Biochemist: The target is the HTH-type transcriptional regulator PuuR from Streptococcus.

Target sequence: MEANQLQKYIAERIRECRKEQNLSQEQLSNQAGLGVKAIQNIENMKYDFKIHTLERVLTALGMTVEDFFNFPLSNNSVPITTLIDNISDLSHTKKLKIISLFNEIVKNID

Starting minibinder: SKFMKLKKMIKKEFEEIGLDEMPEDGFEELQEQFVALVLMYKEDPERGEYLLFKFLDGDEEAIEEIRKLVEKYKNQ

A model of the two together, with the target as the first chain:
């Protein structure tokens, strides 16, 4: 496995935390004292970035290193999907409704 | 396209049963996965039923196969 897995994790985590605070990429770049496109480039994995750059971003987000990395099982902190992360989290009633709908649709399209 | 026509219909049905409470990106993915399952069922009913069952159980291998089916059917 290549080292890009860590960079991808960091990029995704920064995007999540930024969105939680309702910050644009430019706003976070400015608050971190970085170039206007710095956060855009980090989140899109345009190139390797220095550890000190990450430290500045975390500071701008008001996060400690522990807050940022003490998160092995909390990738579900993506707030837009917390209610239903996958189909298995759906209530029994909603699963039954999905099955009923499936049967109805397949009957009507032959 | 057949995929997009079914997706529009399924979106309306999902809204009626309250699945639109999830974020828009997750809601759209669920719609596409459901369409792919319906289309697979038409091609191979036995495989379609198997994947639906595994999908409802949250089986990660089945979910990945369904994502590949979504891409296949979107491009038809």
């Amino acid at each position: 496995m290549e080292a890009n897995q860590l960079q991808k994790y960091i990029a995704e985590r920064i995007r999540e935390c930024r969105k939680e605070q309702n910050l644009s990429q430019e706003q976070l770049s400015n608050q971190a004292g970085l170039g206007v496109k710095a956060i855009q480039n980090i989140e899109n994995m345009k190139y390797d970035f220095k550890i000190h750059t990450l430290e500045r971003v975390l500071t701008a987000l008001g996060m400690t290193v522990e807050d940022f990395f003490n998160f092995p099982l909390s990738n579900n902190s993506v707030p837009i999907t917390t209610l239903i992360d996958n189909i298995s989290d759906l209530s029994h009633t909603k699963k039954l409704k999905i099955i009923s709908l499936f049967n109805e649709i397949v009957k009507n399209i032959d | 396209s057949k995929f997009m026509k079914l997706k529009k219909m399924i979106k309306k049905e999902f809204e009626e049963i309250g699945l639109d409470e999830m974020p828009e990106d997750g809601f759209e993915e669920l719609q596409e996965q459901f369409v792919a399952l319906v289309l697979m069922y038409k091609e191979d009913p036995e495989r379609g039923e198997y994947l639906l069952f595994k999908f409802l159980d949250g089986d990660e291998e089945a979910i990945e196969e369904i994502r590949k089916l979504v891409e296949k059917y979107k491009n038809q």

All structures and binding effects discussed here are computed predictions, not measurements.

What does Phe14Val do in the binder's first helix?

Structural biologist: It is disfavored by the calculation, so the starting design remains our baseline. Neither version can be placed reliably on the target, leaving no contacts to explain the difference.

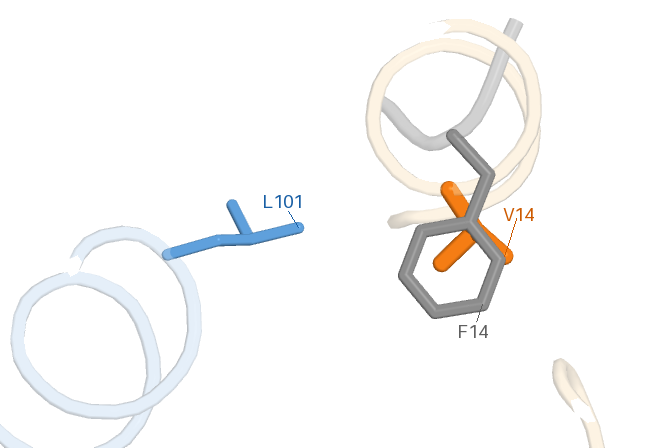
Phe14Val is superposed near target Leu101, with the old side chain gray, the new one orange and the target blue. These views use one predicted model apiece and draw its polar contacts as dashes; the text follows the consensus of the predictions, so the two can differ.

Biochemist: What about Leu37Ile, in helix 2?

Structural biologist: The calculation favors it, and it becomes the baseline. The binder now has a credible placement, with Ile37 against target Phe102. The two side chains are the same size, so branching nearer the backbone may fit that aromatic ring better.

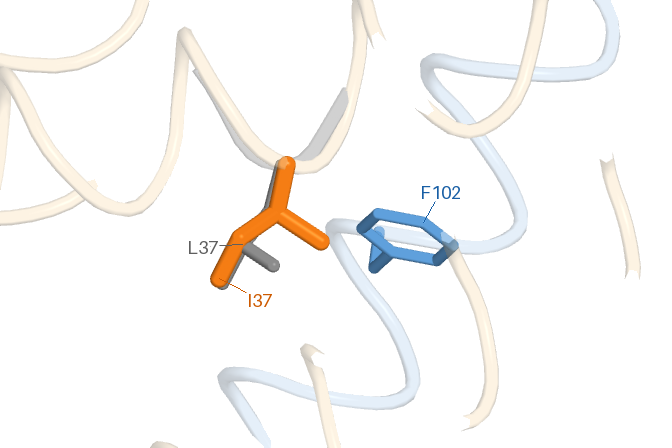
Leu37Ile is superposed beside target Phe102.

Biochemist: And Asp25Glu, in the same helix?

Structural biologist: The calculation is indifferent, so Asp25 stays. Aspartate rests against target Val78, while the longer glutamate only grazes it, suggesting that this contact matters little.

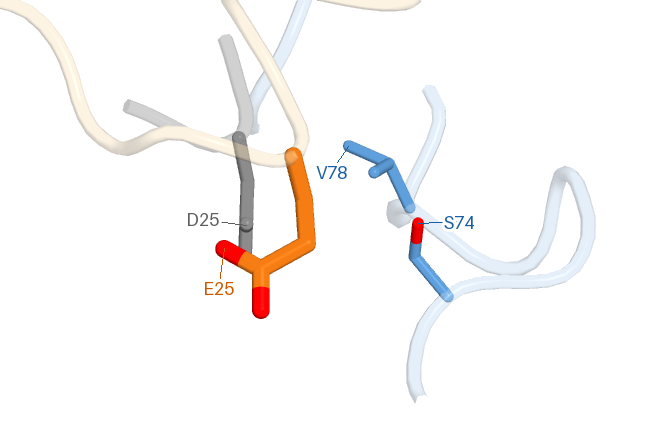
Asp25Glu appears with target Ser74 and Val78.

Biochemist: How do Leu30Tyr and Lys42Asp fare together, both in helix 2?

Structural biologist: That variant is strongly disfavored. In the baseline, Leu30 meets target Ile87, while Lys42 lies against target Ile109 and Asp110 and hydrogen-bonds to the Ile109 backbone. The variant has no dependable placement. Tyrosine may be too bulky, and aspartate cannot donate lysine's hydrogen bond, but neither edit can be blamed separately.

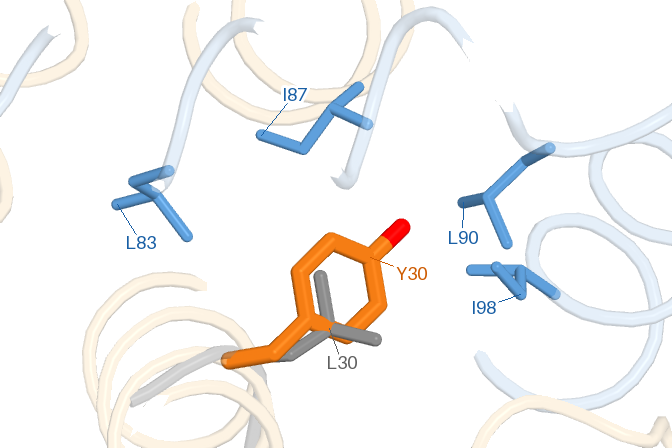
Leu30Tyr is superposed among target Leu83, Ile87, Leu90 and Ile98.

Biochemist: What about Met4Arg in helix 1, with Pro23Glu in the following loop?

Structural biologist: This pair is favored, and both edits join the baseline. Position 4 has no lasting target contact either way, and position 23 gives up a faint touch on target Asn86. Elsewhere, binder Glu29 gains a hydrogen bond to the backbone of target Val78, while binder Asp25 eases away from that valine. The benefit may be indirect, and I cannot assign it to either edit.

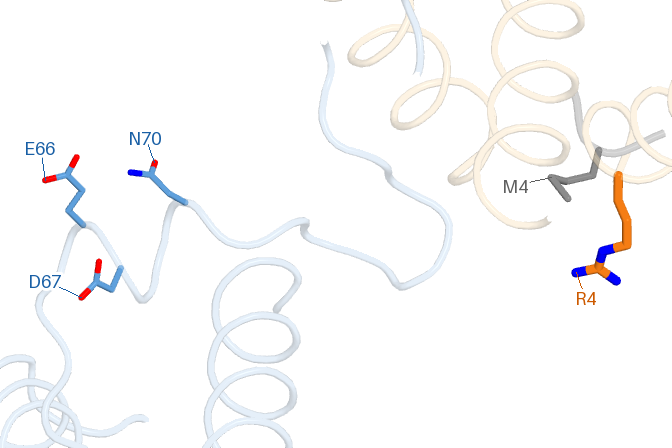
Met4Arg appears with target Glu66, Asp67 and Asn70.

Biochemist: How does Asp25Glu do on this baseline?

Structural biologist: It makes no appreciable difference and is left out. Aspartate skims target Asn76 and Val78, and glutamate skims only Val78, so little seems to be at stake.

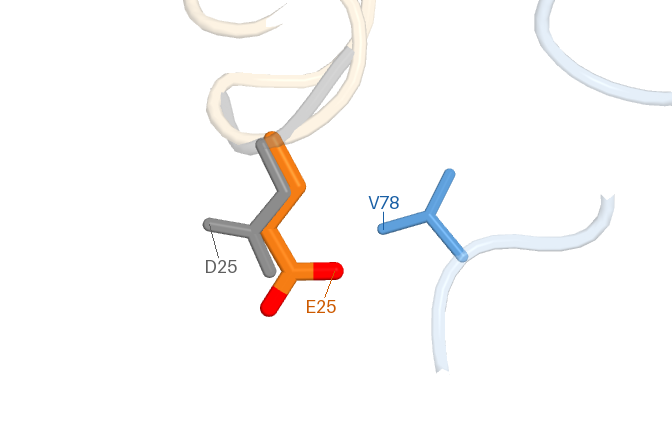
Asp25Glu is superposed beside target Val78.

Biochemist: And Tyr41Lys in helix 2, with Phe53Gly in helix 3?

Structural biologist: The calculation heavily disfavors them. Lys41 keeps tyrosine's contacts with target Phe102 and Val106, and binder Val38 gains one with Val106, but Gly53 loses phenylalanine's hold on target Ile99. Lost hydrophobic packing, a looser helix or a charge beside nonpolar residues could each contribute; the pairing leaves that unresolved.

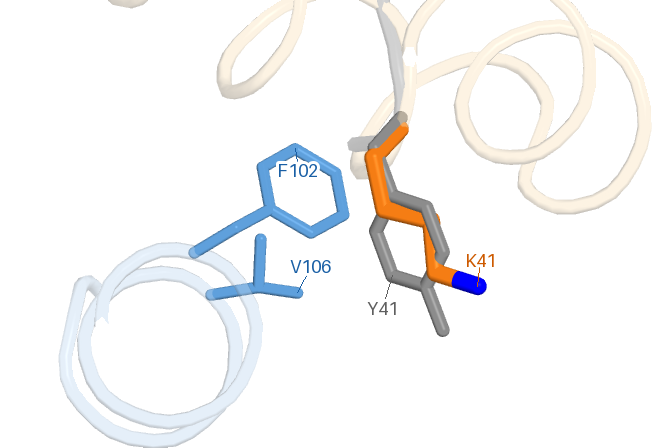
Tyr41Lys appears with target Phe102 and Val106.

Biochemist: What happens with Phe34Gly, midway along helix 2?

Structural biologist: It is disfavored by a wide margin. Phe34 nestles among target Ile98, Leu101, Phe102 and Ile105, and with glycine the binder's position becomes uncertain. The ring probably anchors it on this hydrophobic patch.

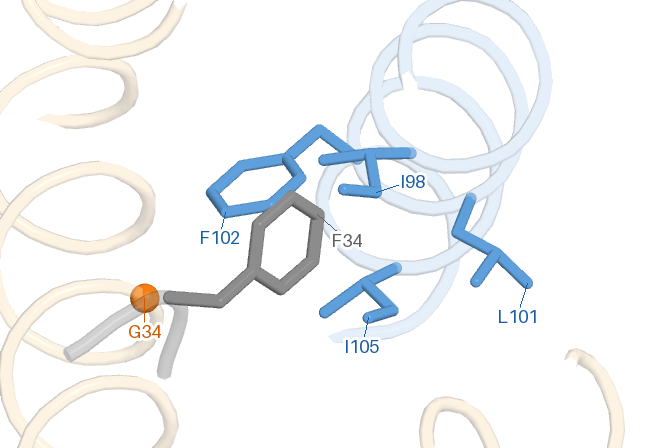
Phe34Gly is shown among target Ile98, Leu101, Phe102 and Ile105.

Biochemist: And Leu19Gln, in the loop after helix 1?

Structural biologist: The calculation strongly disfavors it. Leu19 presses against target Ile98, whereas the glutamine variant finds no convincing placement. A polar amide is probably a poor partner for that nonpolar surface.

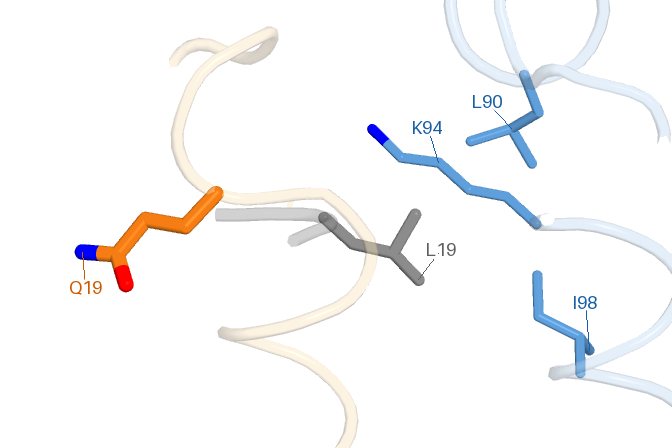
Leu19Gln is superposed near target Leu90, Lys94 and Ile98.

Biochemist: What about Gly58Tyr, in the loop after helix 3?

Structural biologist: That variant is sharply disfavored. Gly58 just brushes target Ile84 and Ile87, and with tyrosine no reliable complex emerges. There may be no room for a ring, or the turn may need glycine's backbone freedom.

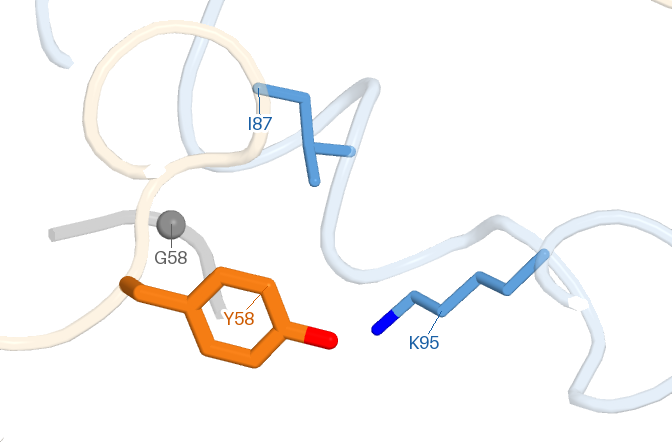
Gly58Tyr is superposed near target Ile87 and Lys95.

Biochemist: How about Glu13His in helix 1, plus Glu60Ala in helix 4?

Structural biologist: The pair is neither favored nor disfavored, and the baseline stands. His13 keeps the contact with target Leu101, while Ala60 scarcely reaches target Ile80 and Ile84, which glutamate lay against. Binder Ile17 gains contact with target Ile98, and binder Ile10 loses target Ile105. These shifts may cancel.

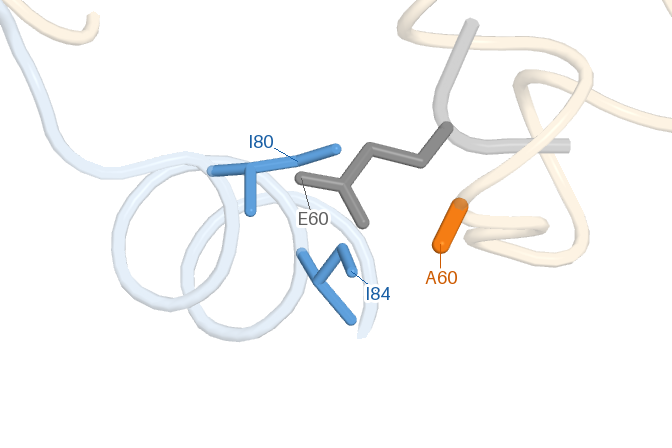
Glu60Ala appears with target Ile80 and Ile84.

Biochemist: What does Leu56Arg do in helix 3?

Structural biologist: It is heavily disfavored by the calculation. Leu56 sits against target Ile98 and Ile99, and its backbone hydrogen-bonds to target Lys95. With arginine, the binder cannot be positioned with confidence, plausibly because a long, charged side chain is costly to bury beside isoleucines.

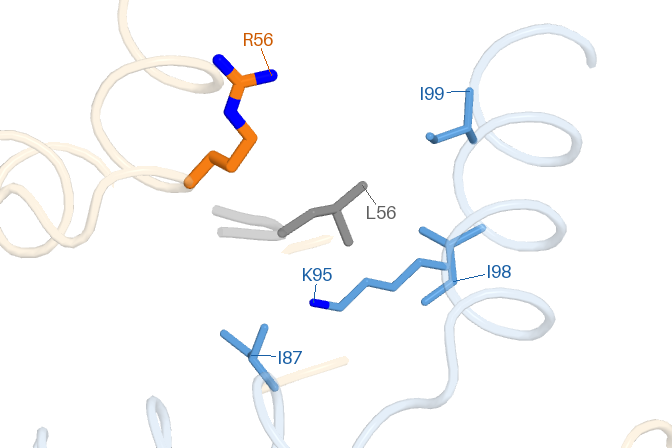
Leu56Arg is superposed among target Ile87, Lys95, Ile98 and Ile99.

Biochemist: And Glu13Ile, back in helix 1?

Structural biologist: The calculation disfavors it. Both side chains meet target Leu101, but binder Ile17 loses contact with target Lys94. Histidine was tolerated here alongside Glu60Ala, so lost charge alone is a doubtful explanation. Isoleucine's branched shape may nudge the helix.

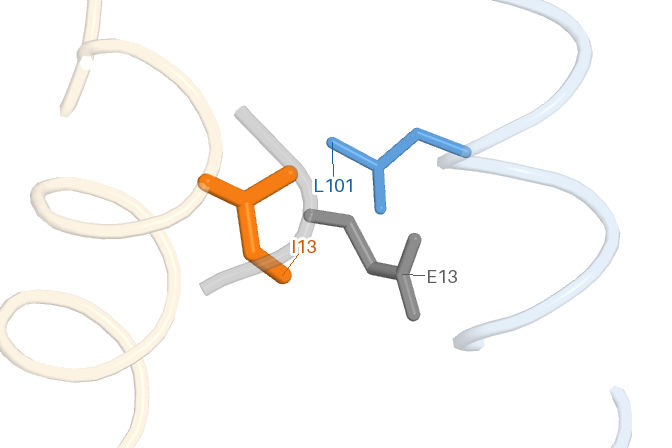
Glu13Ile appears beside target Leu101.

Biochemist: What about Gly26Val, early in helix 2?

Structural biologist: This edit is favored and enters the baseline. Glycine hardly reaches target Val78 and Asn86, whereas valine fits against both. Binder Ile17, Met22 and Asp25 gain contacts with target Ile98, Leu90 and Val78, respectively. Meanwhile, binder Glu29 loses its hydrogen bond to target Val78, and binder Gln33 leaves target Leu83. Filling a gap with nonpolar bulk seems to outweigh those losses.

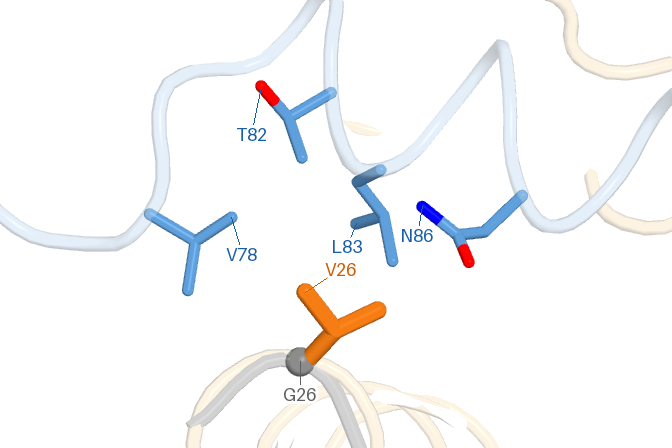
Gly26Val is superposed among target Val78, Thr82, Leu83 and Asn86.

Biochemist: And Val26Ser at that position?

Structural biologist: Serine is disfavored, so valine stays. Ser26 hydrogen-bonds to target Asn86 but gives up valine's packing, and binder Met22 and Asp25 lose their respective contacts with target Leu90 and Val78. Nonpolar bulk appears more useful here than that hydrogen bond.

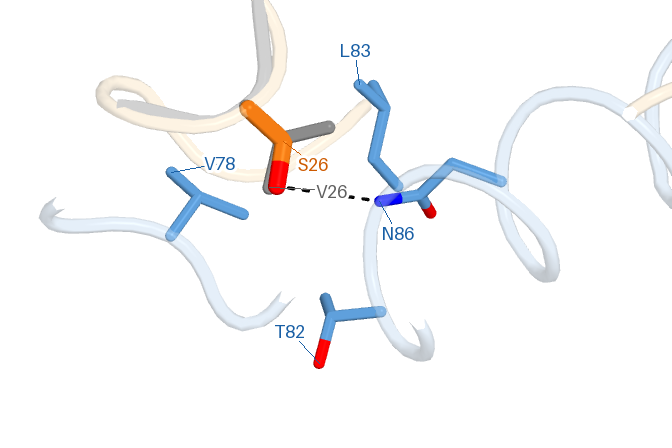
Val26Ser appears with target Val78, Thr82, Leu83 and Asn86.

Biochemist: What does Glu16Lys do in helix 1?

Structural biologist: The calculation has no real preference, so Glu16 remains. Neither residue keeps contact with the target, which probably explains why reversing the charge matters so little.

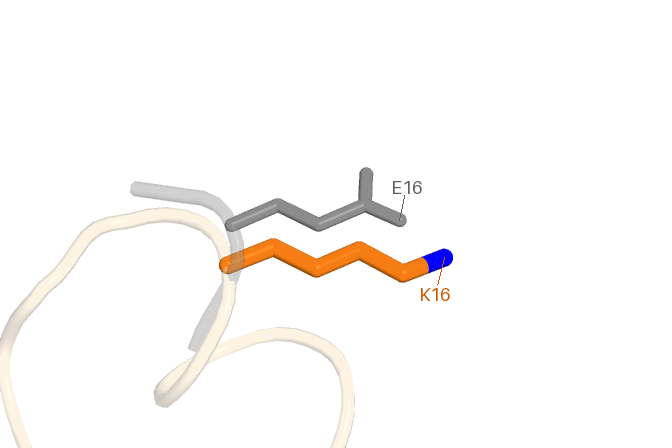
Glu16Lys is shown with no target residue close enough to draw.

Biochemist: Which design comes out best overall?

Structural biologist: The one carrying Met4Arg, Pro23Glu, Gly26Val and Leu37Ile. It is strongly favored over the start, and its interface is confidently predicted.

Its sequence is: SKFRKLKKMIKKEFEEIGLDEMEEDVFEELQEQFVAIVLMYKEDPERGEYLLFKFLDGDEEAIEEIRKLVEKYKNQ

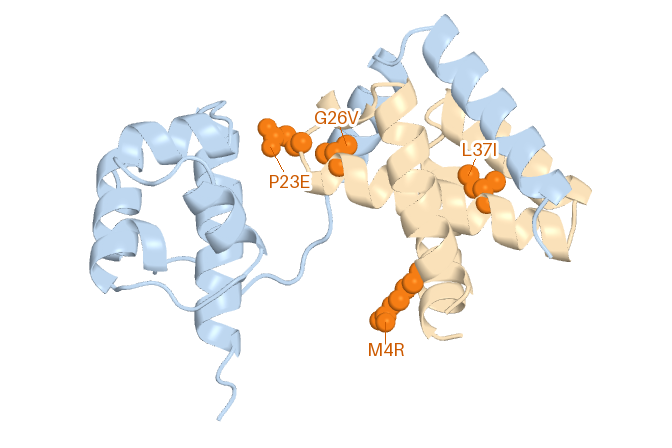
The whole complex shows the target in pale blue and the binder in pale orange, with side chains that differ from the start as orange spheres.

Biochemist: So what does this target want from a binder?

Structural biologist: The predictions favor close hydrophobic coverage of its helices. Binder Phe34 supplies an aromatic ring to target Ile98, Leu101, Phe102 and Ile105, flanked by the binder's aliphatic Leu19, Ile37 and Leu56. A compact nonpolar residue at binder position 26 extends the coverage to target Val78 and Asn86. The binder's nonpolar Leu30, aromatic Tyr41 and Phe53, and hydrogen-bonding Lys42 also look worth keeping, although that evidence comes from paired edits.

On the binder, the predictions disfavor stripping the ring from position 34, putting glutamine at 19 or arginine at 56, and replacing Gly58 with a bulky ring. They also prefer Phe14 to valine, Glu13 to isoleucine and Val26 to serine. There is more freedom at the edges, where position 16 accepts either charge and position 25 either acidic side chain.